A long helix rich in charged side chains poses a hard problem in recognition. It offers no deep pocket, and its few nonpolar groups lie among acids and bases that are already well served by water. The site considered here, on a PspA/IM30 family protein from Acinetobacter baumannii, is such a surface, and its partner is an 86-residue minibinder that lays two helices along it. Every effect described comes from structures predicted by computer and assessed at the interface, so neither structures nor outcomes are measurements.

The target sequence is MSFWKWLFGSNESSPQPQKSVDLIIGNITKQVEELSALEEQKLREANNHGEEAAKILFKQDEANAEAARARTVGAALSKLITAPQNLTIEDVKKEIN

The starting binder is SLAIRITRRKIALFQDPEGRAKKSIRFYKQKLAEVQGEPDDGSGDEQAAKRQRIKRLKEIIAYFKAALRRYQAAIRRLKRRLAALQ

Co-folded model of the target and the binder:
Amino acid sequence: MSFWKWLFGSNESSPQPQKSVDLIIGNITKQVEELSALEEQKLREANNHGEEAAKILFKQDEANAEAARARTVGAALSKLITAPQNLTIEDVKKEIN
Amino acid sequence: SLAIRITRRKIALFQDPEGRAKKSIRFYKQKLAEVQGEPDDGSGDEQAAKRQRIKRLKEIIAYFKAALRRYQAAIRRLKRRLAALQ
């Protein structure tokens, strides 16, 4: 068994011994550049996702704060609707606090 | 050489998210100061919501600070490698 057949014997095509090391180096160089481009793309995607997640969480807390205020005002107004007596502005201020 | 070009490209790769992380930290620190300056005169639910906003903003700032430290460390390692290649 020749060294070349041992080294490449499981492949469907035998290696073509070309006299150009430059072709092999060129292919490796291209693959390295493609992997570097993929790394850049994936790091940008990760950064974008982190920034978007921060925006979503910030907006979530803003919405919850507004809901809490709406509940406070709504409770005060509901007491005005159900009150059997004349209410003053001072009475409403006490309920909002 | 190829190694030098790849290393320079990687440095530039990390400088963009480094700058974005610094901008995010600045933005959310400003928001934190705004929320902390709000009066504490609301209902119990409103005060709880304020505390949650403060907690979340601190977590967001910590996230970007940790990311910034990683980007800066990566840039330092790559600059040392670049110097060694020259």

Each variant carries one swap and is compared with the current lead, which at first is the starting binder.

According to the structural model, L57M increases binding to the target. Leu57, in the binder's second helix, rests against target Phe58, and methionine keeps that partner. Its flexible, polarizable side chain may fit the ring better, although the contacts alone do not explain the gain. Elsewhere, binder Ser43 eases away from target Thr72, and binder Arg56 loses a hydrogen bond to target Gln60. This variant becomes the current lead.

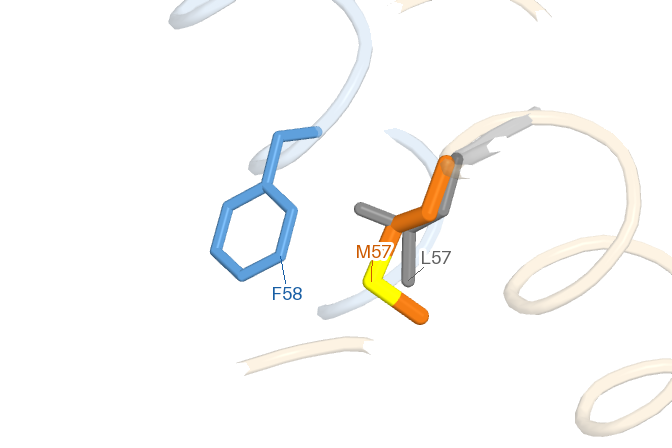
L57M beside target Phe58, with the old side chain in gray, the new one in orange and target residues in blue. In every panel, a dashed line is a polar contact in that particular model; the text counts only contacts that most of the models share.

With E46I installed, the binder is predicted to bind about as well as before. Glu46, in the second helix, lies against target Ala68 and Arg69 and hydrogen-bonds to Thr72. Isoleucine gives up the hydrogen bond and Ala68 but fits against Arg69 and Thr72, apparently an even trade. The lead keeps glutamate.

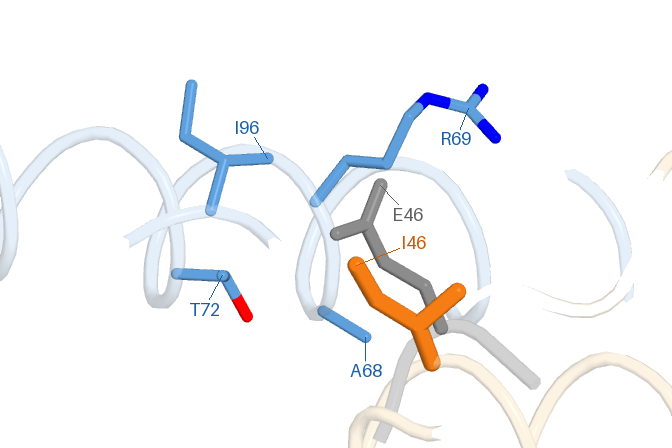
E46I with target Ala68, Arg69, Thr72 and Ile96.

For the Y63L variant, we'd expect binding to be much weaker than the current lead's. Tyr63, in the second helix, covers target Gly50, whereas leucine finds no lasting partner. Glycine leaves the backbone exposed, and a broad ring can probably reach that flat surface where a shorter, branched chain cannot. Tyrosine stays.

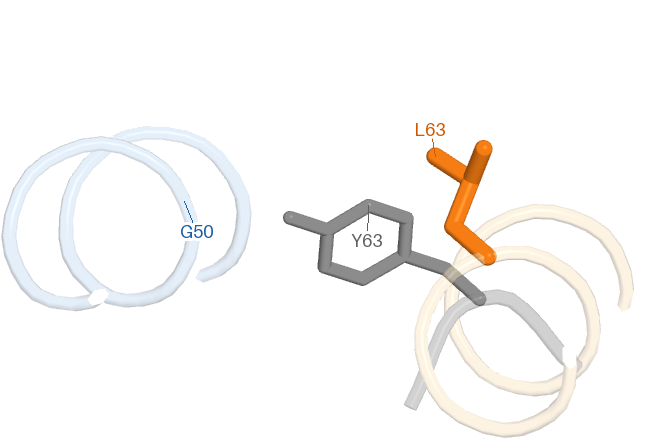
Y63L beside target Gly50.

In the model, S24N leaves binding essentially unaffected. Ser24, in the binder's first helix, has no consistent contact with the target, and asparagine only grazes target Glu51. Exchanging these small polar groups seems to matter little, and the swap is not adopted.

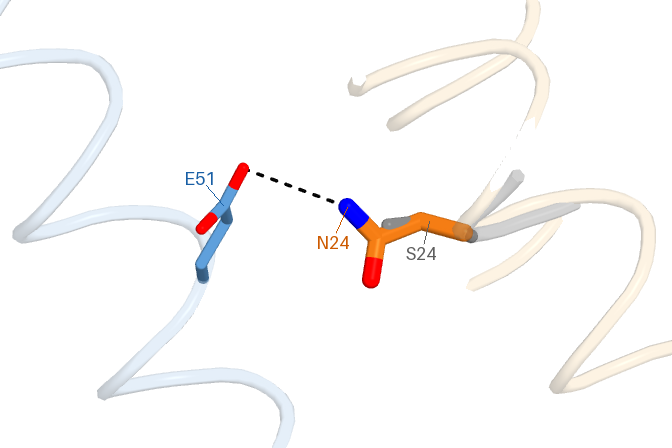
S24N beside target Glu51.

With Q52L installed, the design is predicted to be an inferior binder. Gln52, in the second helix, only brushes target Asp61, and leucine does the same, so the contacts do not account for the loss. The lead retains glutamine.

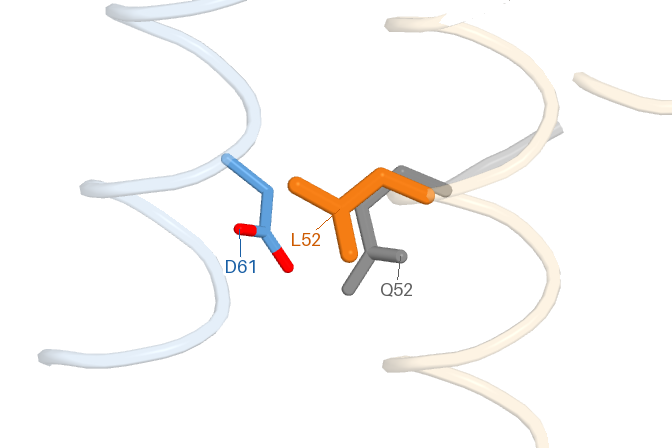
Q52L beside target Asp61.

For G42M, expected binding is on par with the current lead's. Gly42, in the loop between the binder's helices, skims target Asn97, while methionine has no settled partner. Binder Ser43 and Glu46 draw closer to target Thr72, but binder Arg53 loses a salt bridge to target Glu62. These shifts may cancel, and glycine remains.

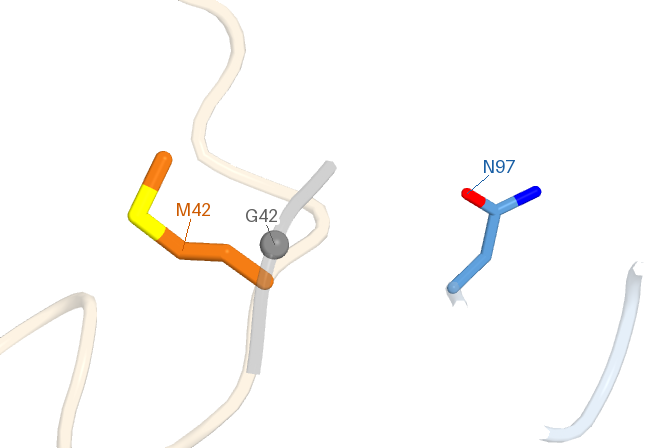
G42M with target Asn97.

According to the model, Y28E sharply decreases binding. Tyr28, in the first helix, spans target Ala54 and Phe58, one of the site's few nonpolar patches. With glutamate there, the binder can no longer be placed reliably on the target. A short, charged side chain presumably makes a poor cover for this patch, and the swap is discarded.

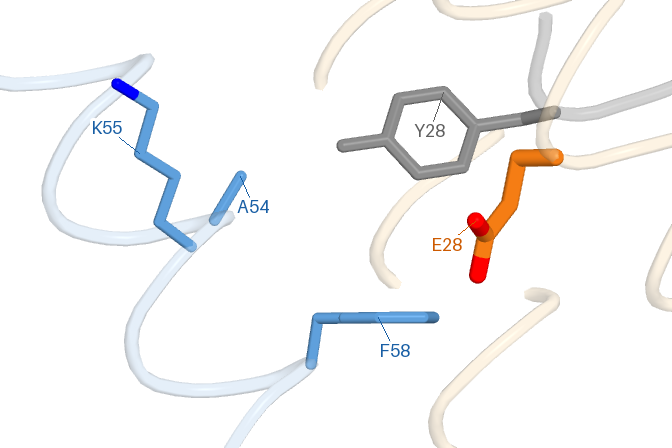
Y28E with target Ala54, Lys55 and Phe58.

With Y28M installed, the binder is expected to prove far inferior. Again no dependable arrangement of the complex emerges. Methionine is nonpolar, so the result suggests that covering target Ala54 and Phe58 depends on shape as well as hydrophobicity. The lead keeps Tyr28.

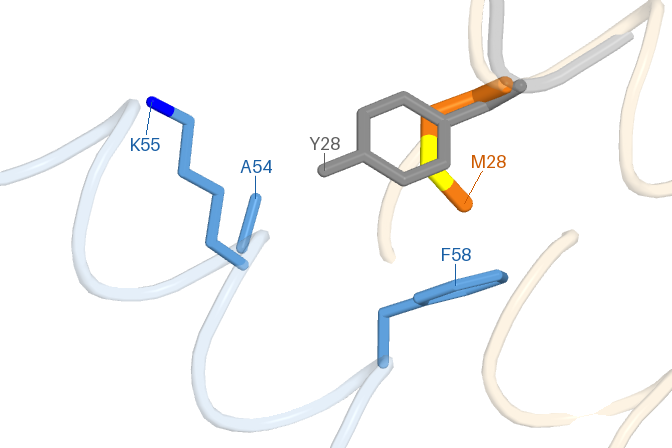
Y28M, laid onto the earlier design's pose, with target Ala54, Lys55 and Phe58.

For the L2Y variant, we'd expect binding to match the current lead's. Leu2, at the start of the first helix, touches target Thr29, and tyrosine extends that contact to Glu33. The added surface brings no clear benefit, perhaps because this end of the interface is open to water. Leucine is retained.

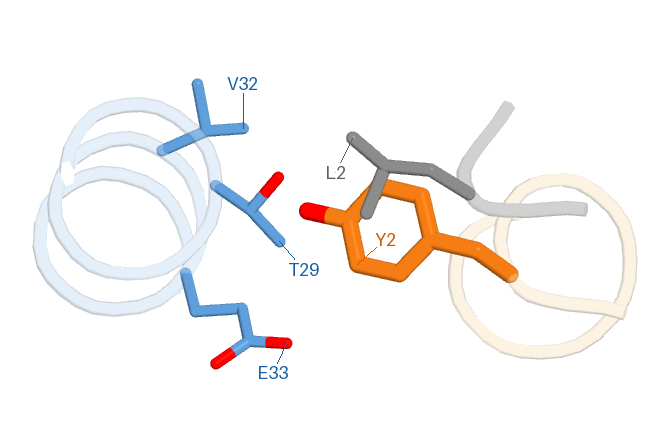
L2Y with target Thr29, Val32 and Glu33.

The model indicates that Y28F decreases binding. Phenylalanine preserves the ring contact with target Phe58 but loses tyrosine's contact with Ala54. The penalty is smaller than with glutamate or methionine, which suggests that the ring does much of the work and the hydroxyl completes the fit. Tyrosine stays in place.

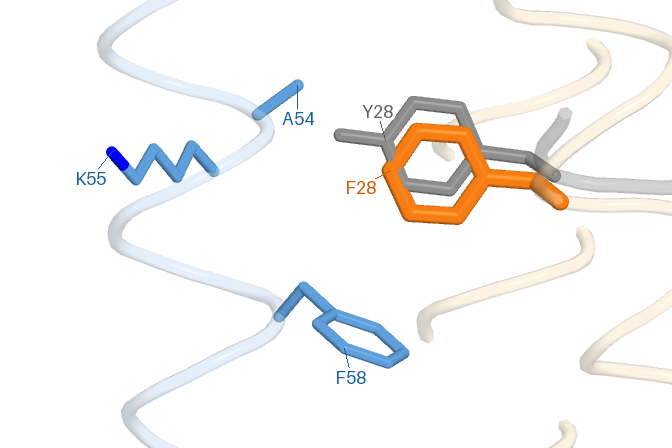
Y28F with target Ala54, Lys55 and Phe58.

With Y28W installed, the design is predicted to be a much poorer binder. Tryptophan keeps target Ala54 and Phe58 and adds Lys55, but binder Lys31 loses its own contact with Phe58. The larger ring system may crowd its surroundings, so reaching more residues need not mean fitting better. The swap is set aside.

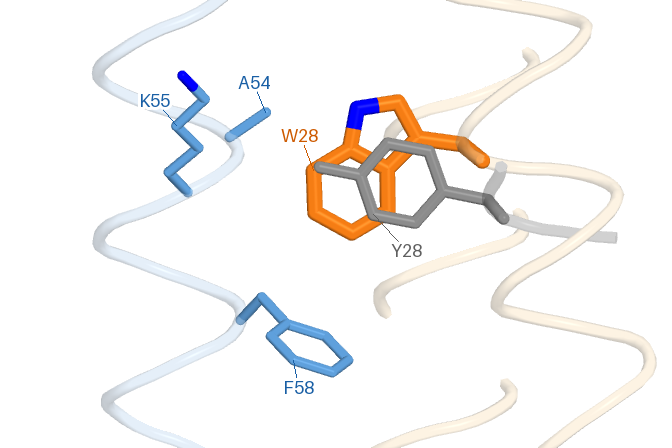
Y28W with target Ala54, Lys55 and Phe58.

For Q52N, we'd expect weaker binding than the current lead's. Asparagine, like glutamine, makes only glancing contact with target Asp61. Since a nonpolar replacement and a shorter amide both lose ground, polarity alone cannot be the reason, and the contacts offer no other. Gln52 remains.

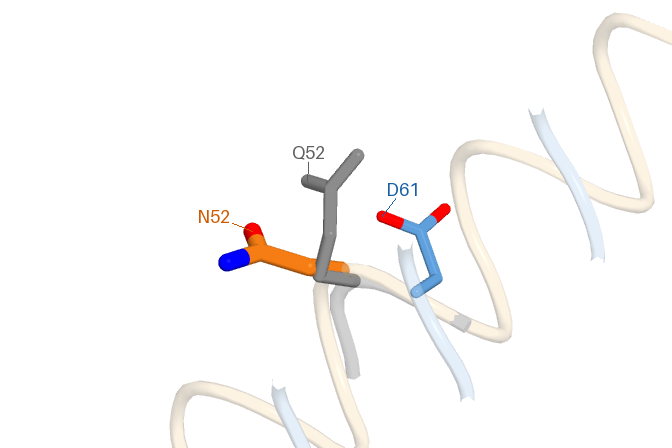
Q52N beside target Asp61.

According to the structural model, K10L greatly decreases binding. In the current lead, Lys10 of the first helix forms a salt bridge with target Glu39. Leucine cannot pair with that acid, and the variant has no well-defined position on the target. The ion pair may help hold the helices in register, and lysine is kept.

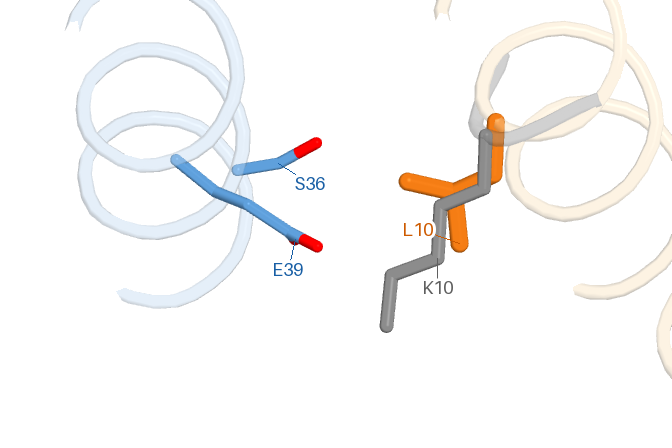
K10L, laid onto the earlier design's pose, with target Ser36 and Glu39.

With I60L installed, the design is modelled as an equivalent binder. Both isomers reach from the second helix to target Ala54, although binder Tyr63 slips off target Gly50 in the variant. That this costs so little suggests the Gly50 contact is only part of the reason Y63L fares badly. Isoleucine stays.

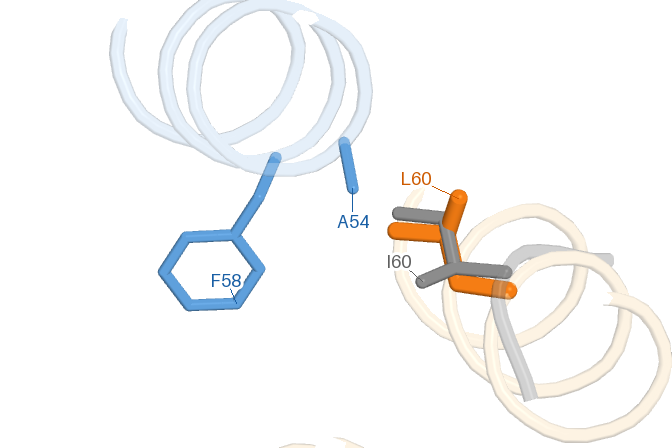
I60L with target Ala54 and Phe58.

For the P17L variant, we'd expect binding to be much stronger than the current lead's. Pro17 sits within the first helix against target Asn47, and leucine keeps that contact. The gains appear further along the helix, where binder Leu2 now meets target Val32, Ile6 meets Ser36, and Leu13 meets Arg44. In the second helix, binder Arg53 loses its salt bridge to target Glu62.

Proline lacks a backbone amide hydrogen and tends to bend a helix, so replacing it plausibly lets a longer stretch settle against the target. This variant, carrying L57M+P17L, becomes the current lead.

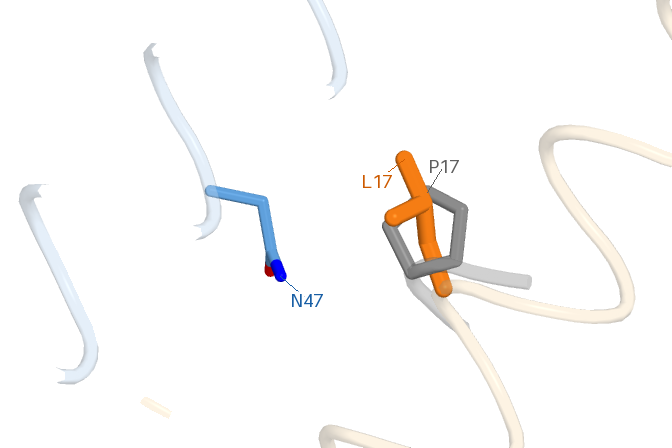
P17L beside target Asn47.

In the model, R53Y strongly decreases binding. Arg53, in the second helix, lies along target Asp61 and Glu62. Tyrosine keeps Asp61 but exchanges Glu62 for Phe58, while binder Ser43 regains its close fit with target Thr72 and Arg56 its hydrogen bond to Gln60. Removing a positive charge beside two acids probably outweighs these additions. The lead keeps arginine.

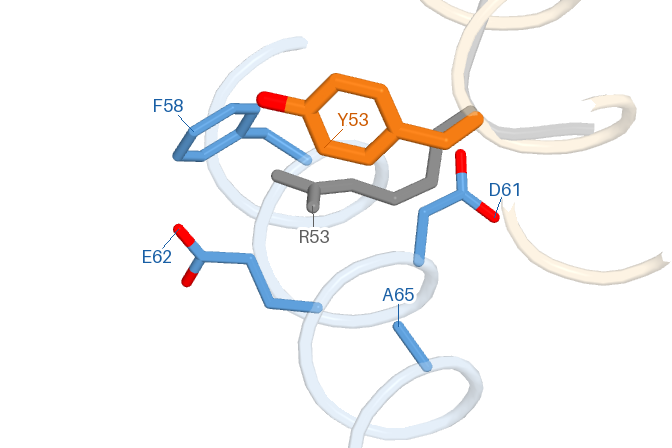
R53Y with target Phe58, Asp61, Glu62 and Ala65.

With F14I installed, the binder is predicted to perform about equally. Phe14, in the first helix, leans on target Leu43, a contact isoleucine does not sustain. Binder Arg9 moves against target Glu40, and Arg53 withdraws from Glu62. Binder Leu13 also covers Leu43, which may make the ring dispensable, but the swap earns no place in the lead.

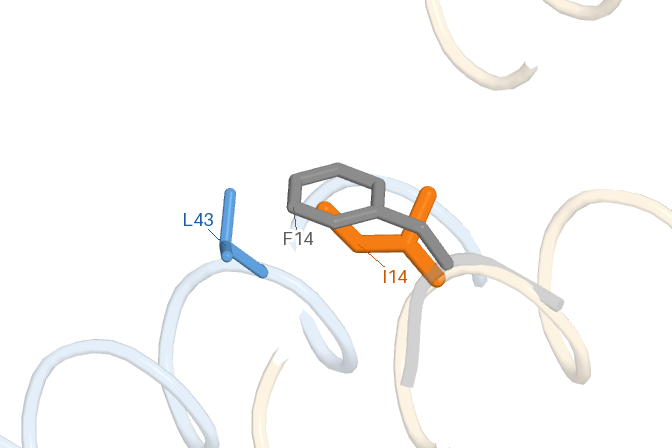
F14I beside target Leu43.

For F64Y, expected binding is weaker than the current lead's. Phe64, in the second helix, nestles against target Glu51 and Ala54, whereas tyrosine only skims these residues and Gly50. Binder Tyr63 also leaves target Gly50, and binder Tyr71 loses its hydrogen bond to target Asn47. The extra hydroxyl seems to find no room and to disturb its neighbors, so phenylalanine stays.

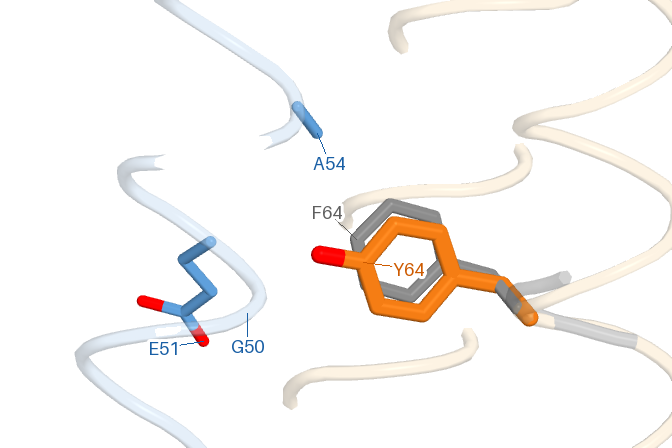
F64Y with target Gly50, Glu51 and Ala54.

According to the model, E46Q leaves binding much as it was. Glutamine stays against target Ala68 and Arg69 but loses glutamate's contact and hydrogen bond with Thr72, which binder Ser43 now approaches more closely. Taken with E46I, this suggests that the negative charge is optional here. The current lead is unchanged.

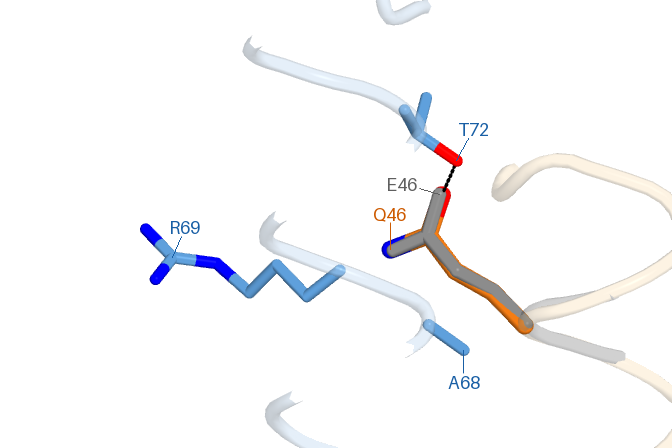
E46Q with target Ala68, Arg69 and Thr72.

The best design overall is L57M+P17L, predicted to bind far better than the starting binder and with a confidently modelled interface.

Its sequence is SLAIRITRRKIALFQDLEGRAKKSIRFYKQKLAEVQGEPDDGSGDEQAAKRQRIKRMKEIIAYFKAALRRYQAAIRRLKRRLAALQ

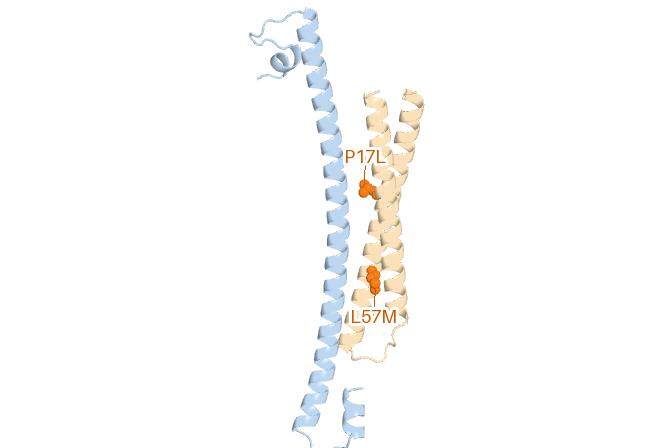
The final complex, with the target in pale blue, the binder in pale orange and the side chains that differ from the start as orange spheres.

For this target, the predictions favor a closely fitted nonpolar center. Target Ala54 and Phe58 are best served by tyrosine at binder position 28, with methionine at 57 and either isoleucine or leucine at 60. Beside them, the binder does better with tyrosine at 63, over target Gly50, and phenylalanine at 64, against Glu51 and Ala54. These aromatic positions are exacting, and even adding or removing a hydroxyl can weaken predicted binding.

Around that center, the predictions favor positive charges facing the target's acids, notably binder Lys10 at Glu39 and Arg53 beside Asp61 and Glu62. They also favor leucine over proline at binder position 17, probably because an uninterrupted first helix follows the target more closely. Glutamine is preferred at 52 for reasons the contacts do not reveal, while positions 2, 14, 24, 42 and 46 tolerate the swaps tried. The changes to avoid are neutralizing Lys10 or Arg53, resizing the central rings, and putting an acid at position 28.